# Mutating a nanobody against YajD

The starting design is a 113-residue nanobody that sits against a largely helical surface of the putative HNH nuclease YajD. The target sequence may represent just one domain.

Target: MSAQWHGWYSLPVWTGDLRPNQLMREPWCRECARRGIRTRATVVDHIQPHRGNWARFIDRDNLQSLCKSCHDRKTALEMAAEKRQNRGHF

Starting nanobody: QVQLQESGGGLVQPGGSLRLSCAASGTGSSLRFAGWYRQAPGKERELVASITSVGMTMYAESVEGRFTISRDNVKNTLYLQMNSLKPEDTAMYYCRDFITGSWGQGTQVTVSS

Folding the sequences together gives this model.
């Protein structure tokens, strides 16, 4: 029963392995660092949304560390891009 | 530092079985969270099966019911039991330690008559 992903972030694989290991590897917000600013990360984010794909969910190369502000901005940009895509252009 | 070595590949007829092994050695690797990938010629490497530290397993739809991942914590070895093999299972199979990000060198599985 993996059609719904909402329970995955409560699994020990996430809470005990993926999230803490990513924050250890990359403790500073990646987006702030690109702008030359050092901000402590508090969110582990999937670079590409996993959309229920287990391989993408567990892929350490698909994880990044962000502060809440940068994470919220990325989420908003992704939502805007999906609205453009849903208008049927290819 | 950490080394992963796959074994158990080979040539097998359709419907046959193989058991792959991945032995971990060196510092830092325990295969606590690990899995098997495969890469067929001209295709991207894809996750086949994974096992978590608490023993939860996940499988690609294409192998569900035919493959079984398991782990021996005493031997520090990961296994993939592959049954009912099909020609489309032909690929190089790789072990990966998801904690360290380490890959093995791979073992070839060829399924043909």
């Amino acid at each position: 029963m993996s059609a719904q992903w909402h329970g995955w972030y409560s699994l020990p694989v996430w809470t005990g392995d993926l999230r803490p290991n990513q924050l250890m590897r990359e403790p500073w917000c990646r987006e702030c660092a690109r702008r030359g600013i050092r901000t402590r990360a508090t969110v582990v984010d999937h670079i590409q949304p996993h959309r229920g794909n287990w391989a993408r969910f567990i892929d350490r190369d698909n994880l990044q560390s962000l502060c809440k502000s940068c994470h919220d901005r990325k989420t908003a940009l992704e939502m805007a891009a999906e609205k453009r895509q849903n208008r049927g252009h290819f | 530092q950490v080394q992963l070595q796959e074994s158990g590949g080979g040539l097998v007829q359709p419907g046959g079985s193989l058991r792959l092994s991945c032995a971990a050695s060196g510092t830092g690797s325990s295969l606590r969270f690990a899995g098997w990938y495969r890469q067929a010629p001209g295709k991207e490497r894809e996750l086949v099966a994974s096992i978590t530290s608490v023993g939860m397993t996940m499988y690609a739809e294409s192998v569900e019911g035919r493959f079984t991942i398991s782990r021996d914590n005493v031997k520090n070895t990961l296994y993939l039991q592959m049954n009912s093999l099909k020609p489309e299972d032909t690929a190089m199979y790789y072990c990966r330690d998801f904690i360290t990000g380490s890959w093995g060198q791979g073992t070839q599985v060829t399924v043909s008559s």

All structures and binding outcomes here come from computation, and none has been measured. Residues are numbered sequentially along each chain, not by an antibody scheme.

In the nanobody's CDR1, Arg32 forms a salt bridge with target Asp17, and Phe33 rests on target Val13, Leu18 and Ile58. In CDR2, Ser50 hydrogen-bonds to target Trp54, with Met56 and Met58 packed against the same residue, while Thr52 meets target Val13. Framework Leu47 touches target Ala55. In CDR3, Arg96 pairs with target Asp59 and Asp61, and Ile99 and Thr100 make backbone hydrogen bonds to target Arg60.

Each round mutates the current lead, initially this design, and is ranked against it.

## Round 1: Phe33 to leucine, Gly101 to tyrosine

Leucine goes in place of Phe33, which lies on the target's hydrophobic patch, and tyrosine in place of Gly101, which grazes target Arg60. The variant ranks worse. It has no reliable pose, and the two mutations cannot be judged separately.

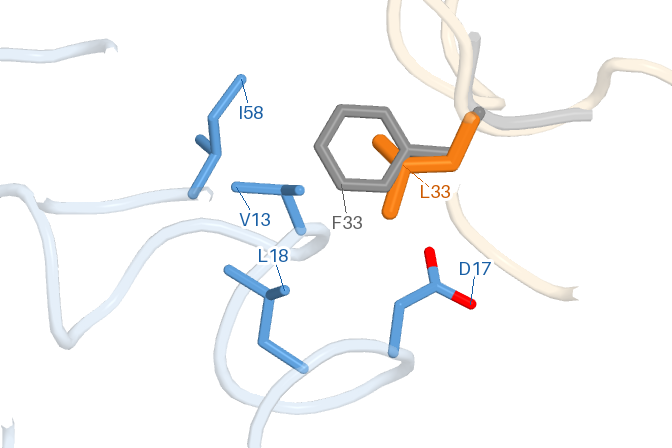
Leucine in place of Phe33, overlaid on the earlier pose near target Val13, Asp17, Leu18 and Ile58, with the old side chain gray, the new orange and target residues blue. Throughout, dashed lines are the polar contacts of just the one model drawn; the text follows the consensus of the predictions, so the two can differ.

## Round 2: Arg32 to histidine, Phe33 to aspartate

Histidine replaces Arg32, the partner of target Asp17, and aspartate replaces its hydrophobic neighbor Phe33. This pair ranks worse. Its placement is uncertain, but a carboxylate would plausibly be unwelcome among target Val13, Leu18 and Ile58.

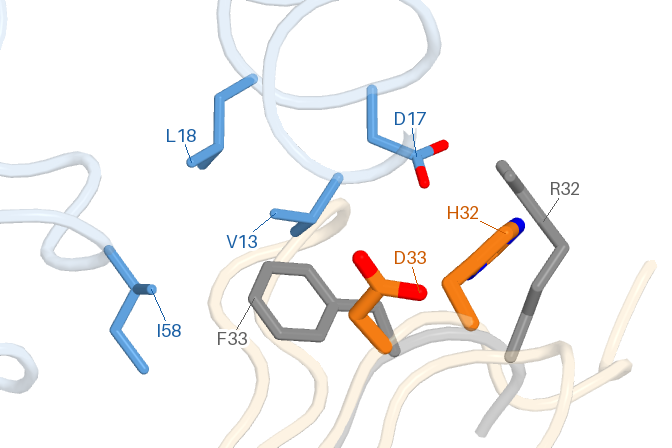
His32 and Asp33 overlaid on the earlier pose, with target Val13, Asp17, Leu18 and Ile58.

## Round 3: Gly101 to alanine

The only mutation is alanine in place of Gly101, at the edge of target Arg60. The design ranks worse and yields no dependable pose. Perhaps CDR3 needs glycine's backbone freedom here.

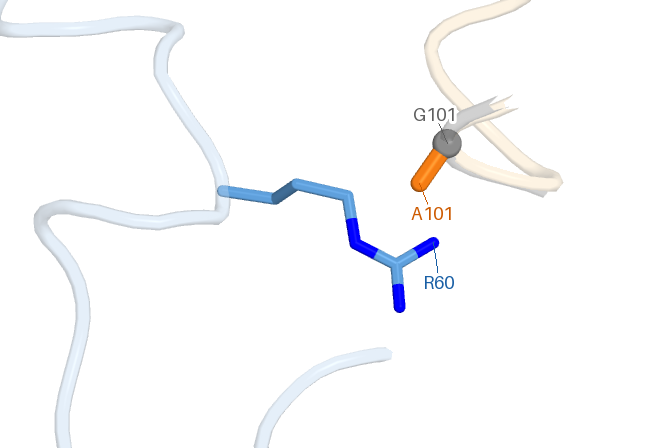
Alanine in place of Gly101, overlaid on the earlier pose beside target Arg60.

## Round 4: Gly55 to aspartate, Met58 to tyrosine

Aspartate replaces Gly55, which has no consistent target contact, and tyrosine replaces Met58, which leans on target Trp54. Together they rank worse. With no trustworthy pose, contacts cannot explain why.

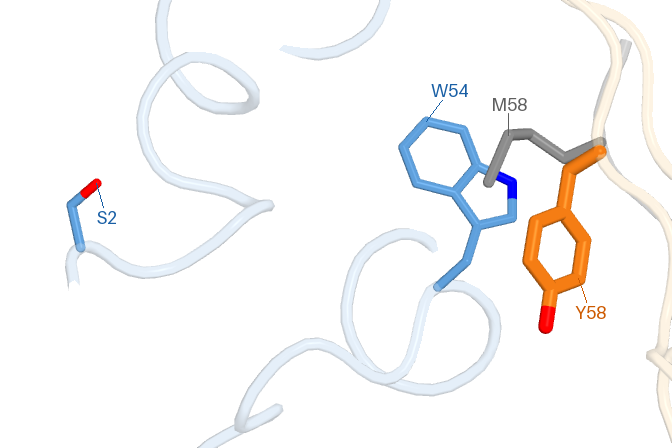
Tyrosine in place of Met58, with target Ser2 and Trp54.

## Round 5: Arg32 to glycine, Met56 to leucine

Glycine takes the place of Arg32, the partner of target Asp17, and leucine that of Met56, which touches target Leu11 and Trp54. The result ranks worse. The pose is unresolved, so either the missing charge or leucine's branched shape could be responsible.

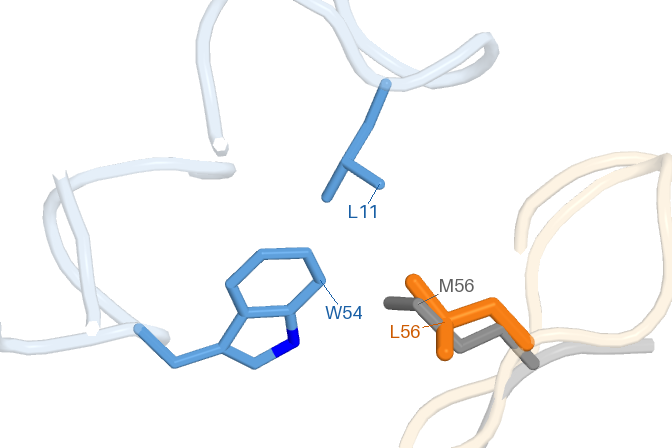
Leucine in place of Met56, with target Leu11 and Trp54.

## Round 6: Arg32 to histidine, Thr100 to aspartate

Histidine again replaces the salt-bridging Arg32, now with aspartate in place of Thr100, which has a backbone hydrogen bond to target Arg60. The variant ranks about level, and the starting design remains the current lead. An acid near target Arg60 might offset losing the nanobody's arginine, but there is no firm pose to support this.

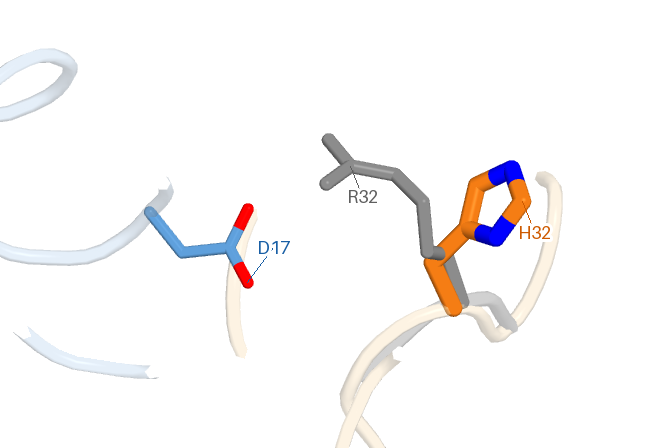
Histidine in place of Arg32, with target Asp17.

## Round 7: Phe98 to leucine

Leucine goes in place of Phe98, a CDR3 residue packed against target Ile58. This design ranks better and becomes the current lead. Leu98 only brushes target Ile58 and Arg60, so added contact does not explain the gain. A smaller side chain may let the loop settle more easily.

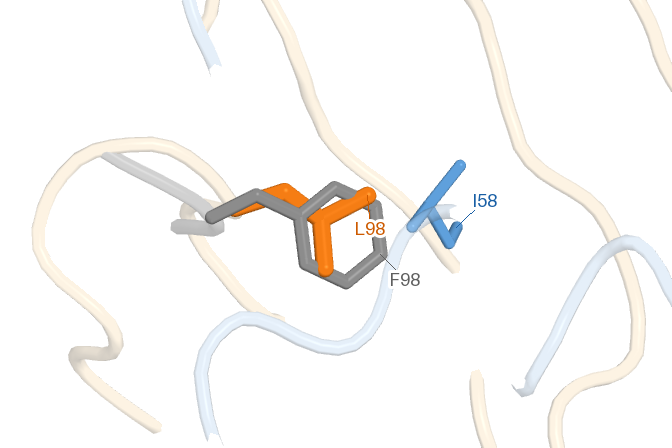
Leucine in place of Phe98, with target Ile58.

## Round 8: Gly101 to alanine

Alanine in place of Gly101, which skims target Arg60, is now tried alongside Leu98. It ranks worse, even though Ala101 packs against target Arg60 and Leu98 against target Ile58. The cost may lie in loop geometry, which would fit all the Gly101 variants so far.

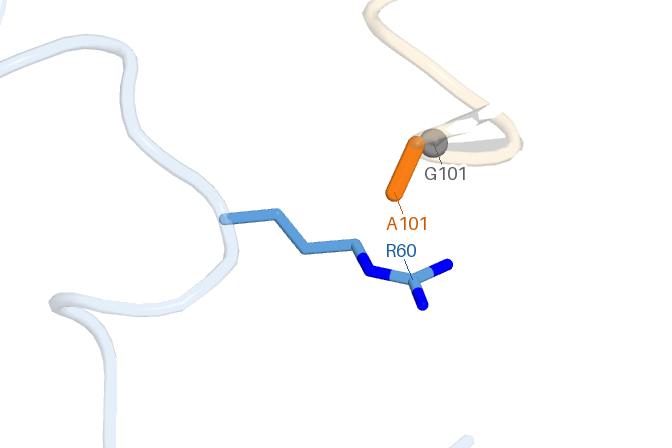
Alanine in place of Gly101, with target Arg60.

## Round 9: Arg32 to glutamine

Glutamine alone replaces Arg32, the residue paired with target Asp17. The design ranks worse. Neutral Gln32 makes no lasting target contact, suggesting that the salt bridge contributes to predicted binding.

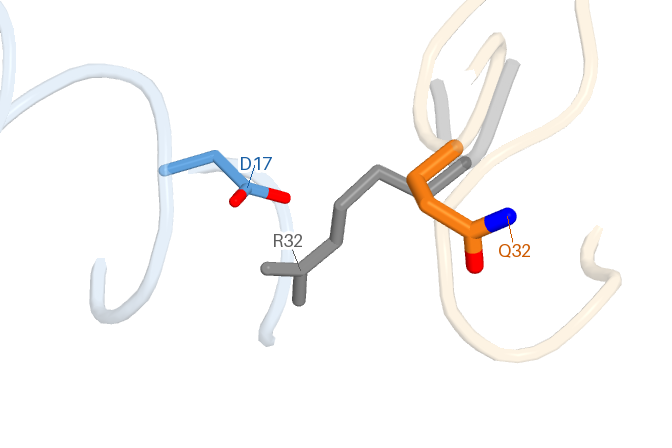
Glutamine in place of Arg32, with target Asp17.

## Round 10: Phe33 to leucine, Ser53 to alanine

Leucine replaces Phe33, which covers target Val13, Leu18 and Ile58, and alanine replaces Ser53, which lightly touches target Asp17. The pair ranks better, and both mutations enter the current lead. Leu33 keeps target Val13 and Leu18 but gives up Ile58, while Ala53 still only grazes Asp17. The patch seems not to require an aromatic ring, although neither mutation can be credited alone.

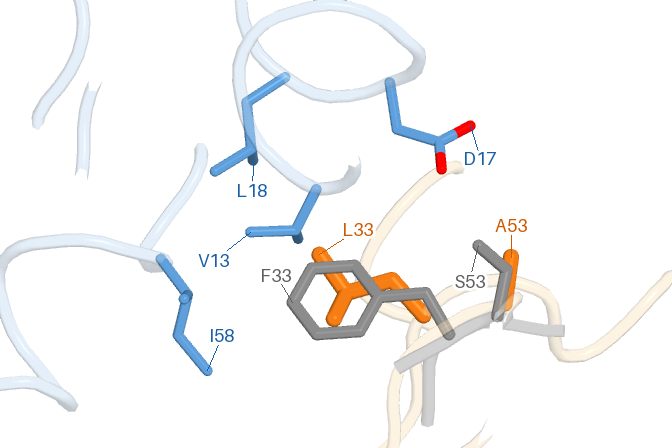
Leu33 and Ala53, with target Val13, Asp17, Leu18 and Ile58.

## Round 11: Ile99 to glutamine

Glutamine goes in place of Ile99, which packs against target Asp17 and makes a backbone hydrogen bond to target Arg60. The variant ranks far worse. Gln99 retains the hydrogen bond but loses the packing, so isoleucine's compact, nonpolar shape probably matters.

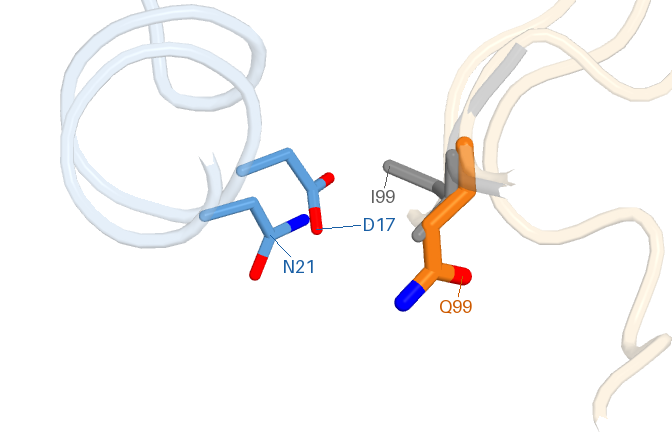
Glutamine in place of Ile99, with target Asp17 and Asn21.

## Round 12: Arg32 to lysine

Lysine replaces Arg32, offering target Asp17 a different positive group. It ranks worse. The salt bridge survives, and the nanobody's Arg96 now lies near the like-charged target Arg60. Charge alone appears insufficient; arginine's longer reach and broader hydrogen bonding may fit better.

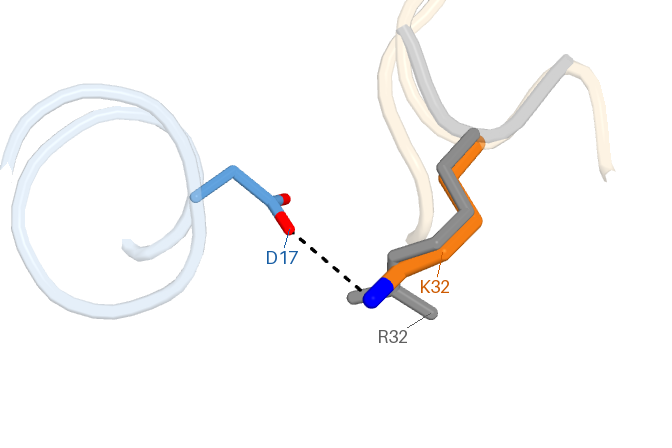
Lysine in place of Arg32, with target Asp17.

## Round 13: Leu33 to phenylalanine, Thr52 to aspartate

Phenylalanine returns in place of Leu33, which touches target Val13 and Leu18, and aspartate replaces Thr52, also on Val13. This combination ranks far worse, with no credible pose. Earlier leads accommodate Phe33, so a charge against the valine is the likelier cause, though it is not tested alone.

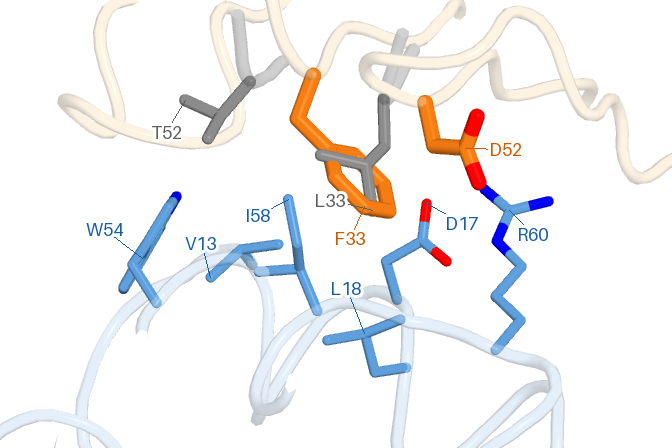
Phe33 and Asp52, with target Val13, Asp17, Leu18, Trp54, Ile58 and Arg60.

## Round 14: Val54 to leucine, Gly101 to glutamate

Leucine replaces Val54, which just reaches target Pro12, and glutamate replaces Gly101, on the fringe of target Arg60. The design ranks far worse and cannot be placed reliably. That fits a preference for glycine at 101, but Leu54 may contribute.

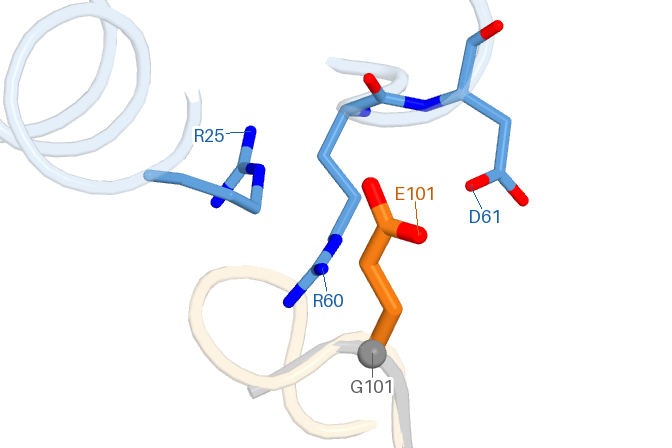
Glutamate in place of Gly101, overlaid on the earlier pose near target Arg25, Arg60 and Asp61.

## Round 15: Met58 to lysine, Thr100 to glutamine

Lysine replaces Met58, which rests on target Trp54, and glutamine replaces Thr100, with its backbone hydrogen bond to target Arg60. The variant ranks better and takes over as the current lead. Both contacts persist. Lysine can lay its carbon chain along an aromatic ring and might add a cation–π attraction, but the gain could come from either mutation.

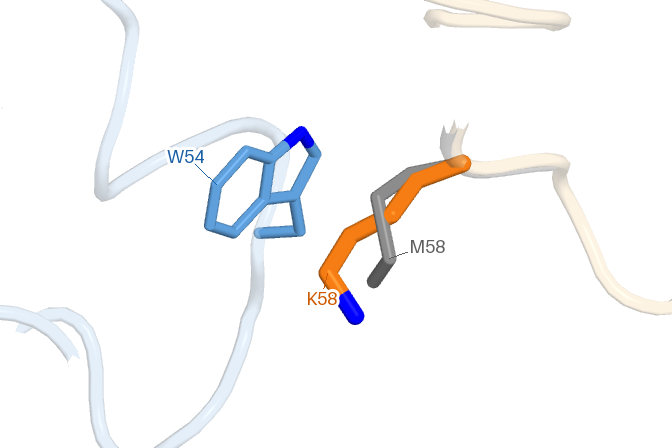
Lysine in place of Met58, with target Trp54.

## Round 16: Met56 to asparagine, Leu98 to phenylalanine

Asparagine replaces Met56, which packs against target Trp54, and phenylalanine returns in place of Leu98, which brushes target Ile58 and Arg60. The pair ranks far worse, leaving the pose in doubt. It reverses the gain of round 7, and short, polar asparagine probably covers the tryptophan poorly.

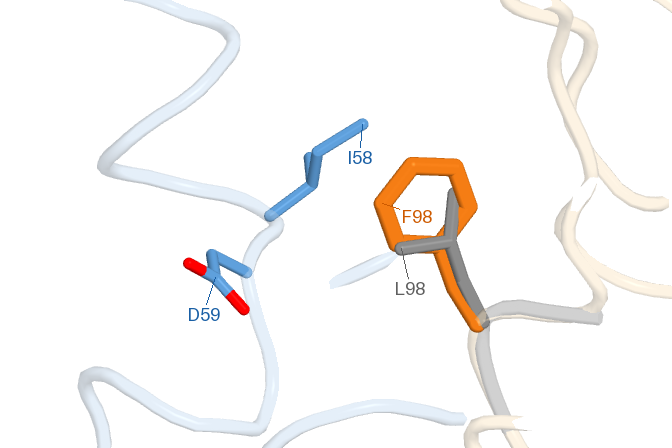
Phenylalanine in place of Leu98, with target Ile58 and Asp59.

## What this target wants

The best design comes from round 15 and carries Leu33, Ala53, Lys58, Leu98 and Gln100. It ranks far better than the start, and its modelled interface is moderately confident.

Final nanobody: QVQLQESGGGLVQPGGSLRLSCAASGTGSSLRLAGWYRQAPGKERELVASITAVGMTKYAESVEGRFTISRDNVKNTLYLQMNSLKPEDTAMYYCRDLIQGSWGQGTQVTVSS

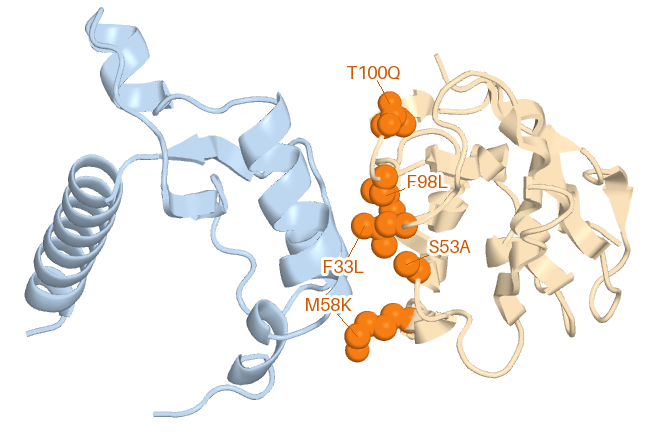
The final complex, with the target pale blue, the nanobody pale orange and side chains that differ from the start as orange spheres.

The predictions favor arginine at nanobody position 32, facing target Asp17, and isoleucine at 99, packed against the same residue. They favor uncharged side chains, Leu33 and Thr52, on the target's Val13 and Leu18 patch. Around target Trp54, they favor long, flexible ones, Met56 and Lys58.

The nanobody's Leu47, Ser50 and Arg96 keep their contacts but are never varied, so their importance is untested. Arg96 still bridges target Asp59 and Asp61 despite lying near Arg60, which takes backbone hydrogen bonds from nanobody residues 99 and 100.

In CDR3, the predictions favor leucine over phenylalanine at 98 and glycine at 101. They argue against glutamine at 99, against glutamine or lysine at 32 and, less directly, against acids on the hydrophobic patch.